Our target is a RuvC-like resolvase from Appavirus, possibly a single domain of it.

Target sequence: MSTSLGLDLSMTSTGVAAVTPRPRFGIVARVTRAIKSKPAPVAERTPNVRARRLGEIVREIERDVKSHRPDVAVVESPVPNRRMKSAMLLERGAIYWATLNMLDYYGIPIYECAPTQRALWATGNGSADKMSVAASMVAEHGIEFETDDECDAFVLALIGLSLLNPARDTLAHRQDVVAALAAQHKEITK

Starting minibinder: SIDIKEDTKELIEIMDEYVKAPDEYEKKTIYKNVEAILSRYVKQGKIDEKIIDKMIKEAEKQGKDGKNKKAAEELIKKLKKFKEKLKS

Co-folded model of the target and the binder:
């Protein structure tokens, strides 16, 4: 039974979803959670404290990887926020690459998904807001999430199931997103 | 349409994952998915109180197997609780 991992990485609230297909009930999430982390007070943010915080988040994700042994991971690509300070951009890069490195260590195929691709897959509209994405997931799967991060991770995990079995998607906009992601691993190494 | 025997069998398999789940966030996730499945079936007209009673009886039957006993007991608890929600 295949398992897909979806990750919406953030230093403050990382969304994690692990999903598996079921013959009669469709997609069942085994994990949906948000890994919360508060930064230390500014005066206490030594390099060791910052490193420890990052490591704790990655180790929490690793616990889910070890527990569920996913066949694929779909990670949302970081998009620079113009209002974000340079230090915050560095931390986003650090968590992103540390997480990819950990996934690669376990031999898990990694796919990167842009926020617009995630929204397009979920709703048919690449500019859809988070409420529209959540409504689409309630309508299709009957699942409500406590946070937007969990919902986004759930959609990323669903895309991973489609990467493992493209026949799962019958809607053209979903097939297009999956094909674009699949190209990241196209037969360059045989 | 609903197949009481096969749908109950798959719900028991899902509840077995719930019983075996190593931590509370996984248990919570699985429980929420069962709630979503049942709610979707009610909305689609596939189940009502009478069909839930049949599913409870089927779960009792399948739970006589020692391997399925705990999972069937948990499913029966969930179905009874869900049935009470439908009455309100």
């Amino acid at each position: 039974m295949s398992t897909s991992l979806g990750l919406d990485l953030s230093m403050t609230s990382t969304g994690v979803a692990a999903v598996t297909p079921r013959p009669r009930f469709g997609i069942v999430a085994r994990v949906t959670r948000a890994i919360k982390s508060k930064p230390a007070p500014v005066a206490e943010r030594t390099p060791n404290v910052r490193a420890r915080r990052l490591g704790e988040i990655v180790r929490e994700i690793e616990r889910d990887v070890k527990s569920h042994r996913p066949d694929v991971a779909v990670v949302e690509s970081p998009v620079p926020n113009r209002r974000m300070k340079s230090a915050m951009l560095l931390e986003r890069g650090a968590i992103y690459w540390a997480t990819l490195n950990m996934l690669d260590y376990y031999g898990i195929p990694i796919y990167e998904c842009a926020p617009t691709q995630r929204a397009l897959w979920a709703t048919g509209n690449g500019s859809a807001d988070k409420m529209s994405v959540a409504a689409s997931m309630v309508a299709e799967h009957g699942i409500e999430f406590e946070t937007d991060d969990e919902c986004d991770a759930f959609v990323l995990a669903l895309i991973g199931l489609s990467l493992l079995n493209p026949a799962r998607d019958t809607l053209a906009h979903r097939q297009d997103v999956v094909a674009a992601l699949a190209a990241q691993h196209k037969e360059i190494t045989k | 349409s609903i197949d009481i025997k096969e749908d109950t069998k798959e719900l028991i398999e899902i509840m077995d994952e719930y019983v075996k789940a190593p931590d509370e966030y996984e248990k919570k996730t699985i429980y929420k998915n069962v709630e979503a499945i049942l709610s979707r079936y009610v909305k689609q007209g596939k189940i009502d109180e009478k069909i839930i009673d049949k599913m409870i009886k089927e779960a009792e039957k399948q739970g006589k197997d020692g391997k399925n006993k705990k999972a069937a007991e948990e499913l029966i608890k969930k179905l009874k609780k869900f049935k009470e929600k439908l009455k309100s």

Every structure and every shift in binding you'll meet here is a computational prediction, and none has been confirmed by measurement.

## Variant 1

We make four mutations in the binder: Asp3 to Glu, Glu6 to Lys, Thr29 to Ser and Asn33 to Thr. What follows for predicted binding is enhancement.

On helix 1, Asp3 only grazed the target's Arg24, while the longer Glu makes a salt bridge, plausibly offsetting the positive charge Lys6 brings nearby. On helix 2, Ser29 extends its hydrogen bonding along the target strand from Ala29 to Thr32, and Thr33 keeps the bond to that Ala29's backbone. Smaller side chains may let the helix settle closer, since the binder's Ile30 now reaches the strand too. We can't divide the credit, and all four carry forward as our incumbent.

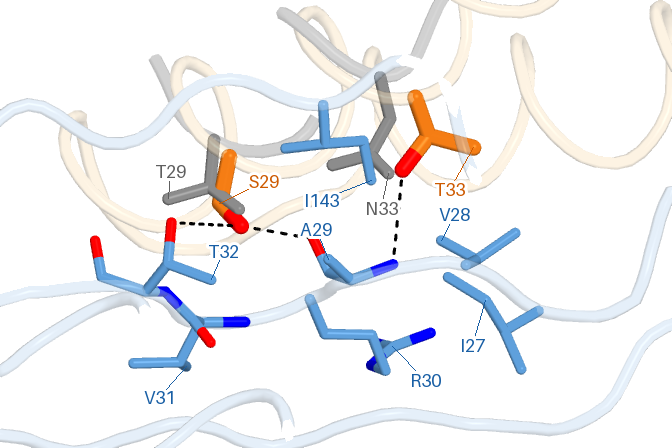
Thr29 to Ser and Asn33 to Thr beside target residues Ile27 through Thr32, with old side chains gray, new ones orange and the target blue. These views use one predicted model apiece and draw its polar contacts as dashes; the text counts only contacts that most of the models share.

## Variant 2

Next come Lys6 to Ala and Glu17 to Leu. Predicted affinity improves.

Ala6 still rests on the target's Arg24, without the like charge. Position 17, on helix 1, trades salt bridges to the target's Arg22 and Arg30 for hydrophobic contact with its Val28. Exposed salt bridges are often worth little, so that may be a good trade. Both mutations join the incumbent.

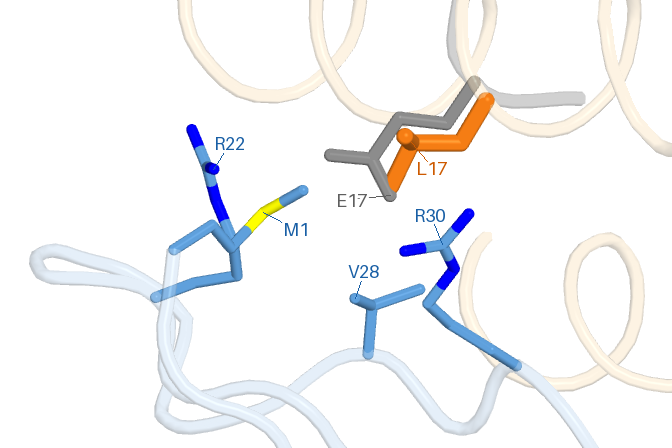
Glu17 to Leu, with the target's Arg22, Val28 and Arg30.

## Variant 3

Here's the takeaway for Glu3 to Ala, Glu10 to Ile and Tyr41 to Gly: predicted binding deteriorates sharply.

No reliable complex emerges, so we reason from what was removed. Glu3 paired with the target's Arg24, and Tyr41 lay against its Phe25. Glu10 hydrogen-bonded to the backbone of both those loop residues, which an Ile side chain cannot do. Any of these losses could matter. The incumbent stays.

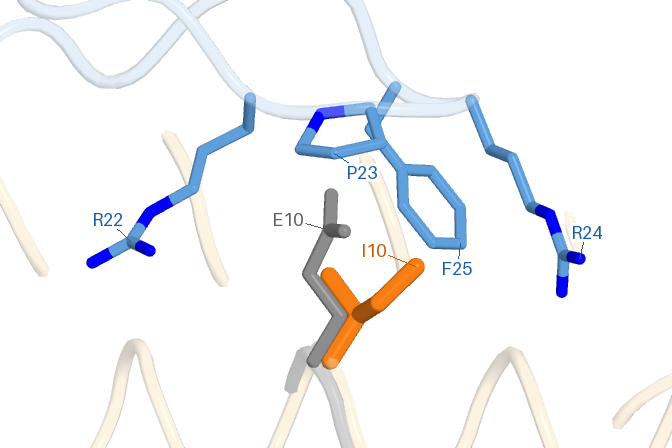
Glu10 to Ile at the target loop from Arg22 to Phe25.

## Variant 4

Now we change Leu11 to Tyr and Thr33 to Phe. The predicted result is severe impairment.

Tyr11 touches the target's Phe25, as Leu did. Phe33 reaches new hydrophobic partners on the target, including Ile27, Ile143 and Phe154, but gives up the hydrogen bond to its Ala29. The binder's Leu17 also slips off the target's Val28. The added bulk may be displacing the helices, so we keep the incumbent.

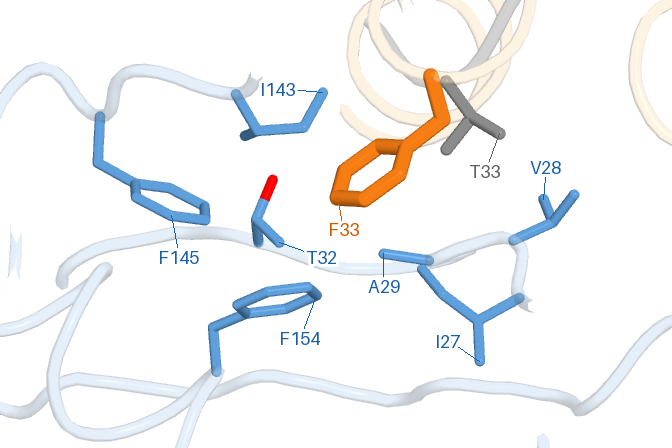
Thr33 to Phe among the target's Ile27, Ala29, Ile143 and Phe154.

## Variant 5

After Ala6 to Lys, Val34 to Ile and Gly66 to Pro, modelled affinity is higher.

Notice that Lys6 is back beside the target's Arg24, so that like charge is evidently tolerable. Positions 34 and 66, on helices 2 and 4, have no lasting contact with the target before or after. The binder's Tyr25 gains packing against the target's Asp64, but the contacts don't really explain the result. This becomes the incumbent.

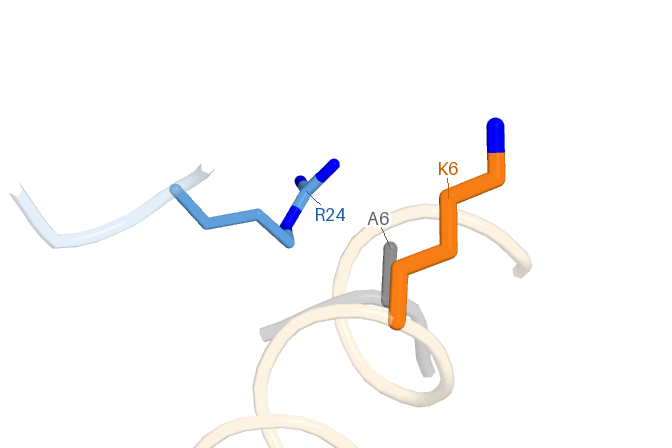
Ala6 to Lys next to the target's Arg24.

## Variant 6

Take Asp7 to Thr, Tyr25 to Trp and Lys32 to Ala. Predicted binding falls steeply, and the model cannot place the binder with confidence.

Asp7 had a salt bridge to the target's Arg24. On helix 2, Tyr25 hydrogen-bonded to the target's Asp64, and Lys32 to the backbone of its Glu144. We have removed a charge, a hydroxyl and a long polar arm together, probably weakening several anchors. None is kept.

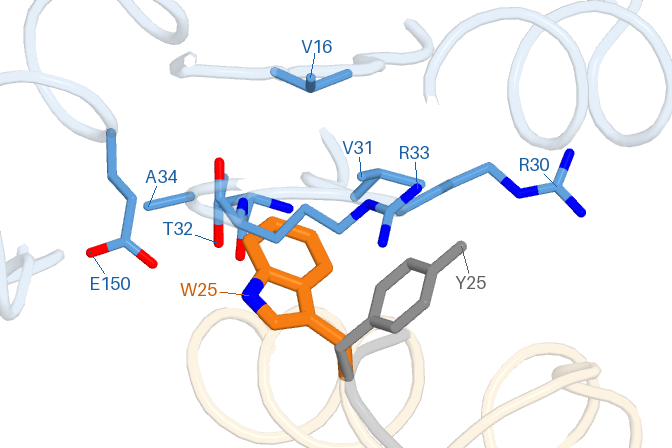
Tyr25 to Trp, overlaid on the earlier pose, near the target's Val31, Arg33 and Glu150.

## Variant 7

We change Glu3 to Trp, Lys28 to Asn and Lys32 to Ile. What follows is a large predicted impairment.

Trp3 and Asn28 fall out of contact, costing the salt bridges to the target's Arg24 and Glu146 respectively. Ile32 still touches the target's Ile143 but loses the bond to its Glu144. The binder's Tyr25 also lets go of the target's Asp64. This acidic target loop seems to suit lysines, and the incumbent keeps them.

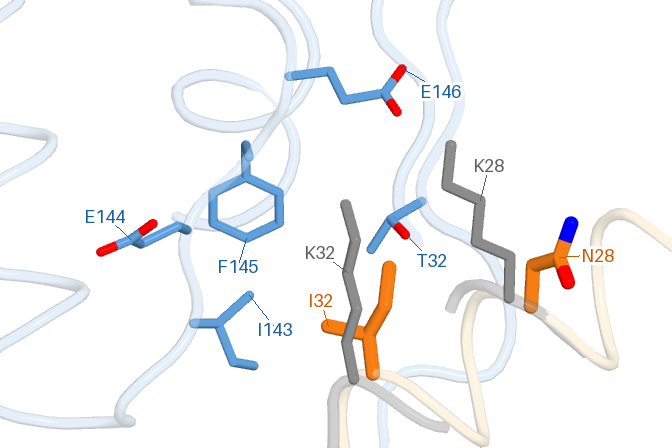
Lys32 to Ile and Lys28 to Asn beside target residues Ile143 through Glu146.

## Variant 8

Expected affinity after Glu3 to Ile, Asp7 to Val and Thr33 to Leu is greatly reduced, with no trustworthy binding mode.

Both acids had paired with the target's Arg24, and Thr33 had bonded to the backbone of its Ala29. Hydrocarbon side chains can do neither job, which likely leaves those polar groups poorly matched. The incumbent stands.

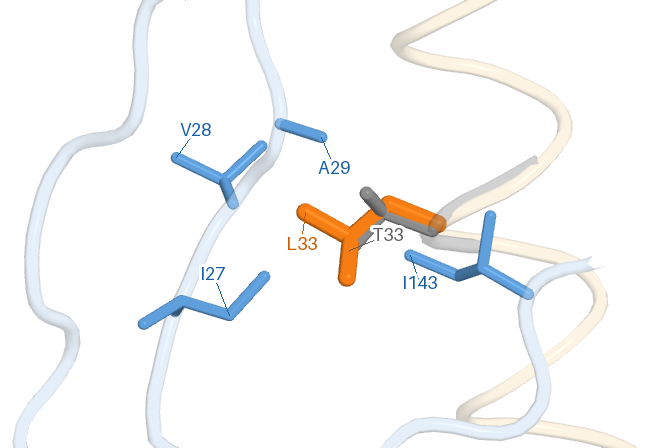
Thr33 to Leu, superimposed on the earlier pose, with the target's Ile27, Val28, Ala29 and Ile143.

## Variant 9

The takeaway for Asp7 to Val, Ser29 to Tyr and Thr33 to Val is much weaker predicted binding.

The placement is uncertain, but consider the chemistry. Ser29 sat snugly against the target strand, where Tyr may not fit. Val resembles Thr33 in shape but lacks its hydroxyl. Asp7's salt bridge to the target's Arg24 goes as well, so we can't single out a cause. We set this variant aside.

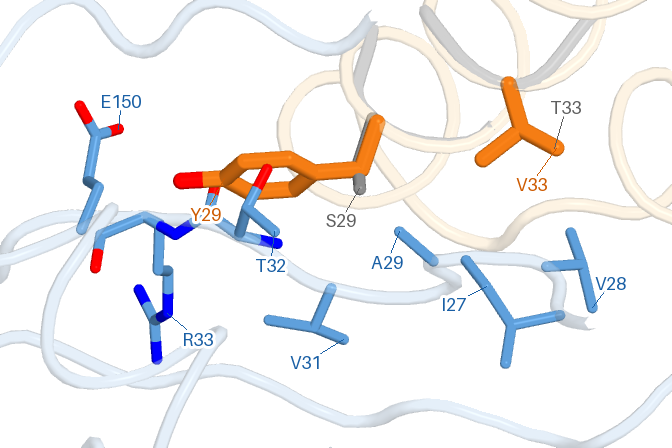
Ser29 to Tyr and Thr33 to Val, laid onto the earlier pose, along target residues Ile27 through Arg33.

## Variant 10

Here we change Glu10 to Asn and Tyr25 to Met. The computed consequence is major impairment, and no convincing complex forms.

Asn is polar, but it is shorter than Glu and neutral, so it may miss the backbone of the target's Arg24 and Phe25. Met lacks the ring that lay on the target's Val31 and Arg33, and the hydroxyl that could bond to its Asp64. The incumbent is unchanged.

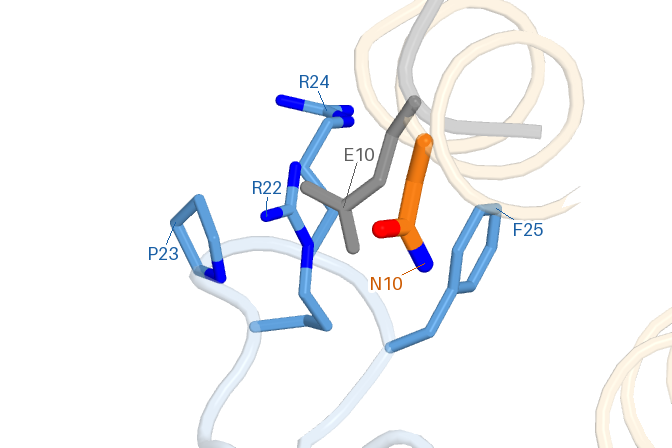
Glu10 to Asn, placed on the earlier pose, at target residues Arg22 through Phe25.

## Variant 11

With Ile14 to Phe and Glu26 to Tyr, predicted affinity drops a long way.

Ile14 only brushed the target's Arg22, Phe25 and Val28, while Glu26 hydrogen-bonded to its His68. The rings might crowd the interface, or the lost acid might matter. Without a dependable structure we can't tell. Neither mutation goes forward.

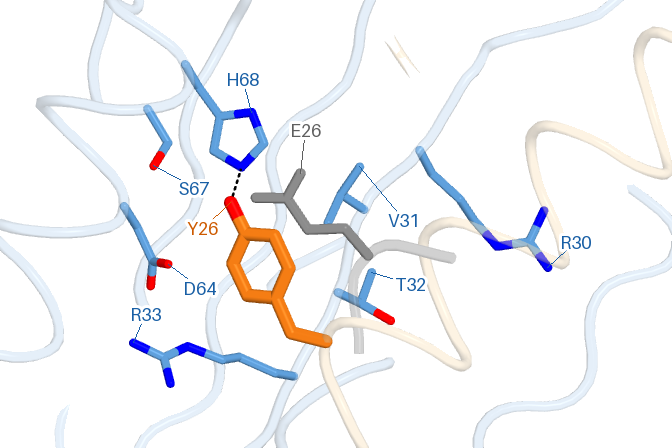
Glu26 to Tyr near the target's Arg30, Asp64, Ser67 and His68.

## Variant 12

Now for Glu3 to Gln, Glu10 to Asn, Ser29 to Ala and Ala36 to Thr. Modelled binding deteriorates badly, leaving the binder's position unresolved.

These look like mild substitutions. Yet they remove two acids facing the target's Arg24 loop and the hydroxyl facing its Thr32, and add bulk where Ala36 lay against its Gly142. The interface probably depends on such details. We stay with the incumbent.

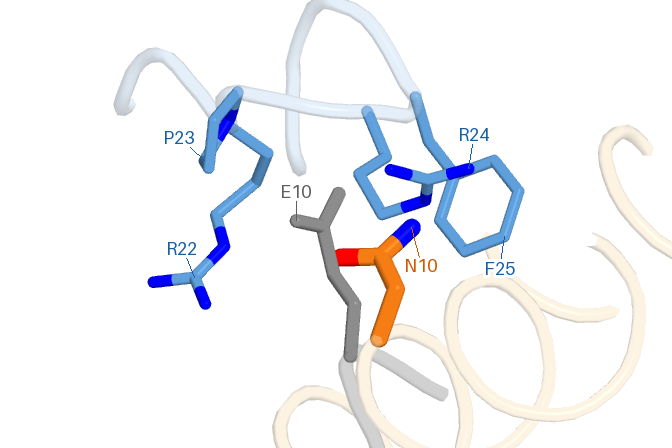
Glu10 to Asn, overlaid on the earlier pose, with the target's Arg22, Pro23, Arg24 and Phe25.

## Variant 13

We change Leu17 to Trp, Glu26 to Pro and Lys28 to Leu. Predicted binding suffers heavily, and no credible arrangement is found.

Trp may be too large for Leu17's spot on the target's Val28. Pro removes the side chain that met the target's His68 and could distort helix 2, while Leu28 cannot pair with the target's Glu146. The incumbent remains.

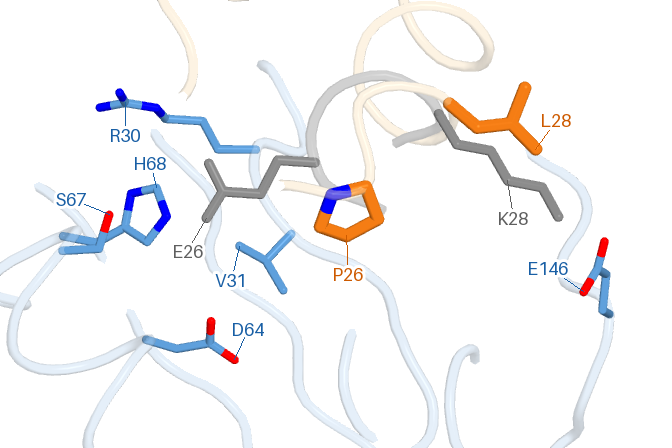
Glu26 to Pro and Lys28 to Leu, superimposed on the earlier pose, with the target's Asp64, His68 and Glu146.

## Variant 14

Computed affinity after Thr8 to Ile, Asp23 to Glu and Ser39 to Thr is improved.

Positions 8 and 39 make no sustained target contact, and loop residue 23 only skims the target's Arg63 either way. Elsewhere, the binder's Glu3 and Tyr25 gain hydrogen bonds to the target's Arg24 and Arg33 respectively, while Glu26 loses its packing against the target's His68. Any benefit seems indirect. All three enter the incumbent.

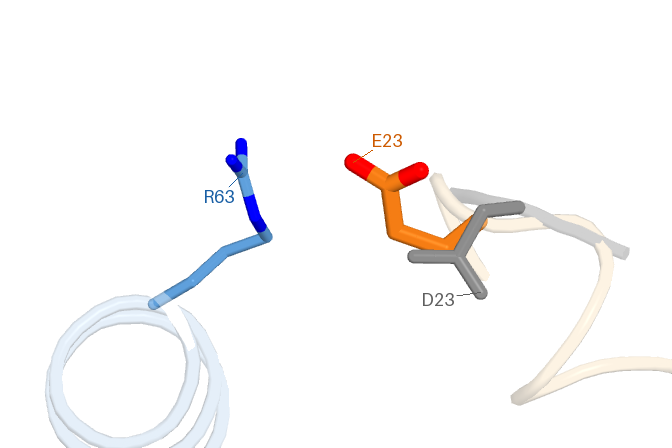
Asp23 to Glu beside the target's Arg63.

## Variant 15

Here's the takeaway for Asp16 to Gly, Glu35 to Phe and Val42 to Ala: predicted binding holds about steady.

None engages the target, before or after. The binder's Ile14 and Ile30 pick up the target's Val28 as Leu17 leaves it, and hydrogen bonds from Tyr25 and Ile30 to the target disappear. Those shifts may roughly cancel, and the incumbent is retained.

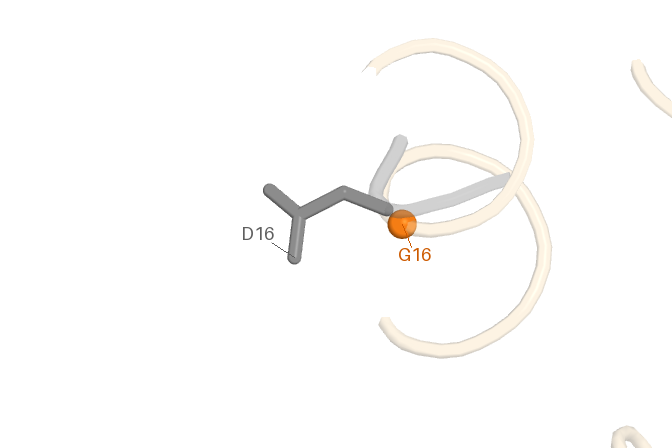
Asp16 to Gly, with no target residue near enough to draw.

## What this target wants

Our best design is variant 14, which accumulates the changes from variants 1, 2 and 5. Its interface is modelled with confidence, and it is predicted to bind far better than the start.

Final sequence: SIEIKKDIKELIEIMDLYVKAPEEYEKKSIYKTIEAILTRYVKQGKIDEKIIDKMIKEAEKQGKDPKNKKAAEELIKKLKKFKEKLKS

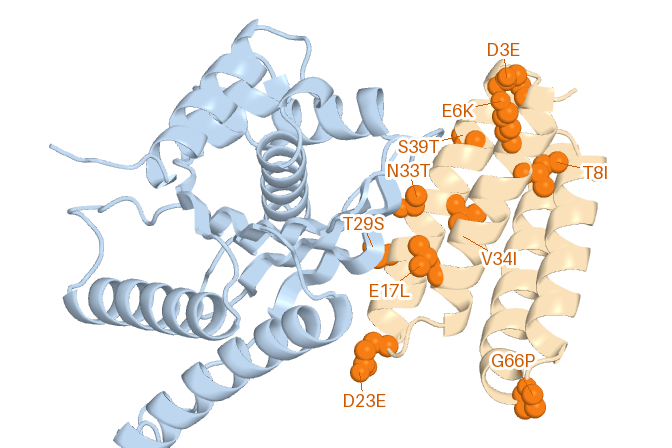
The final complex, with the target pale blue, the binder pale orange and side chains that differ from the start as orange spheres.

Since mutations always came in groups, read these as patterns. On helix 1, the predictions favor acids facing the target's basic loop: Glu3 and Asp7 for its Arg24, Glu13 for its Arg22, and Glu10 for the loop backbone. They favor hydrophobic cover too, with Leu11, Ile37 and Tyr41 on the target's Phe25, and Leu17 on its Val28.

On helix 2, they favor small hydroxyl side chains, Ser29 and Thr33, against the target's strand backbone. Around these, Tyr25 meets the target's Arg33 and Asp64, Glu26 its Ser67 and His68, and Lys28 and Lys32 its acidic loop at Glu144 and Glu146.

What the predictions disfavor is neutralizing those charged anchors, replacing hydrogen-bonding side chains with greasy ones, or forcing large rings against the strand.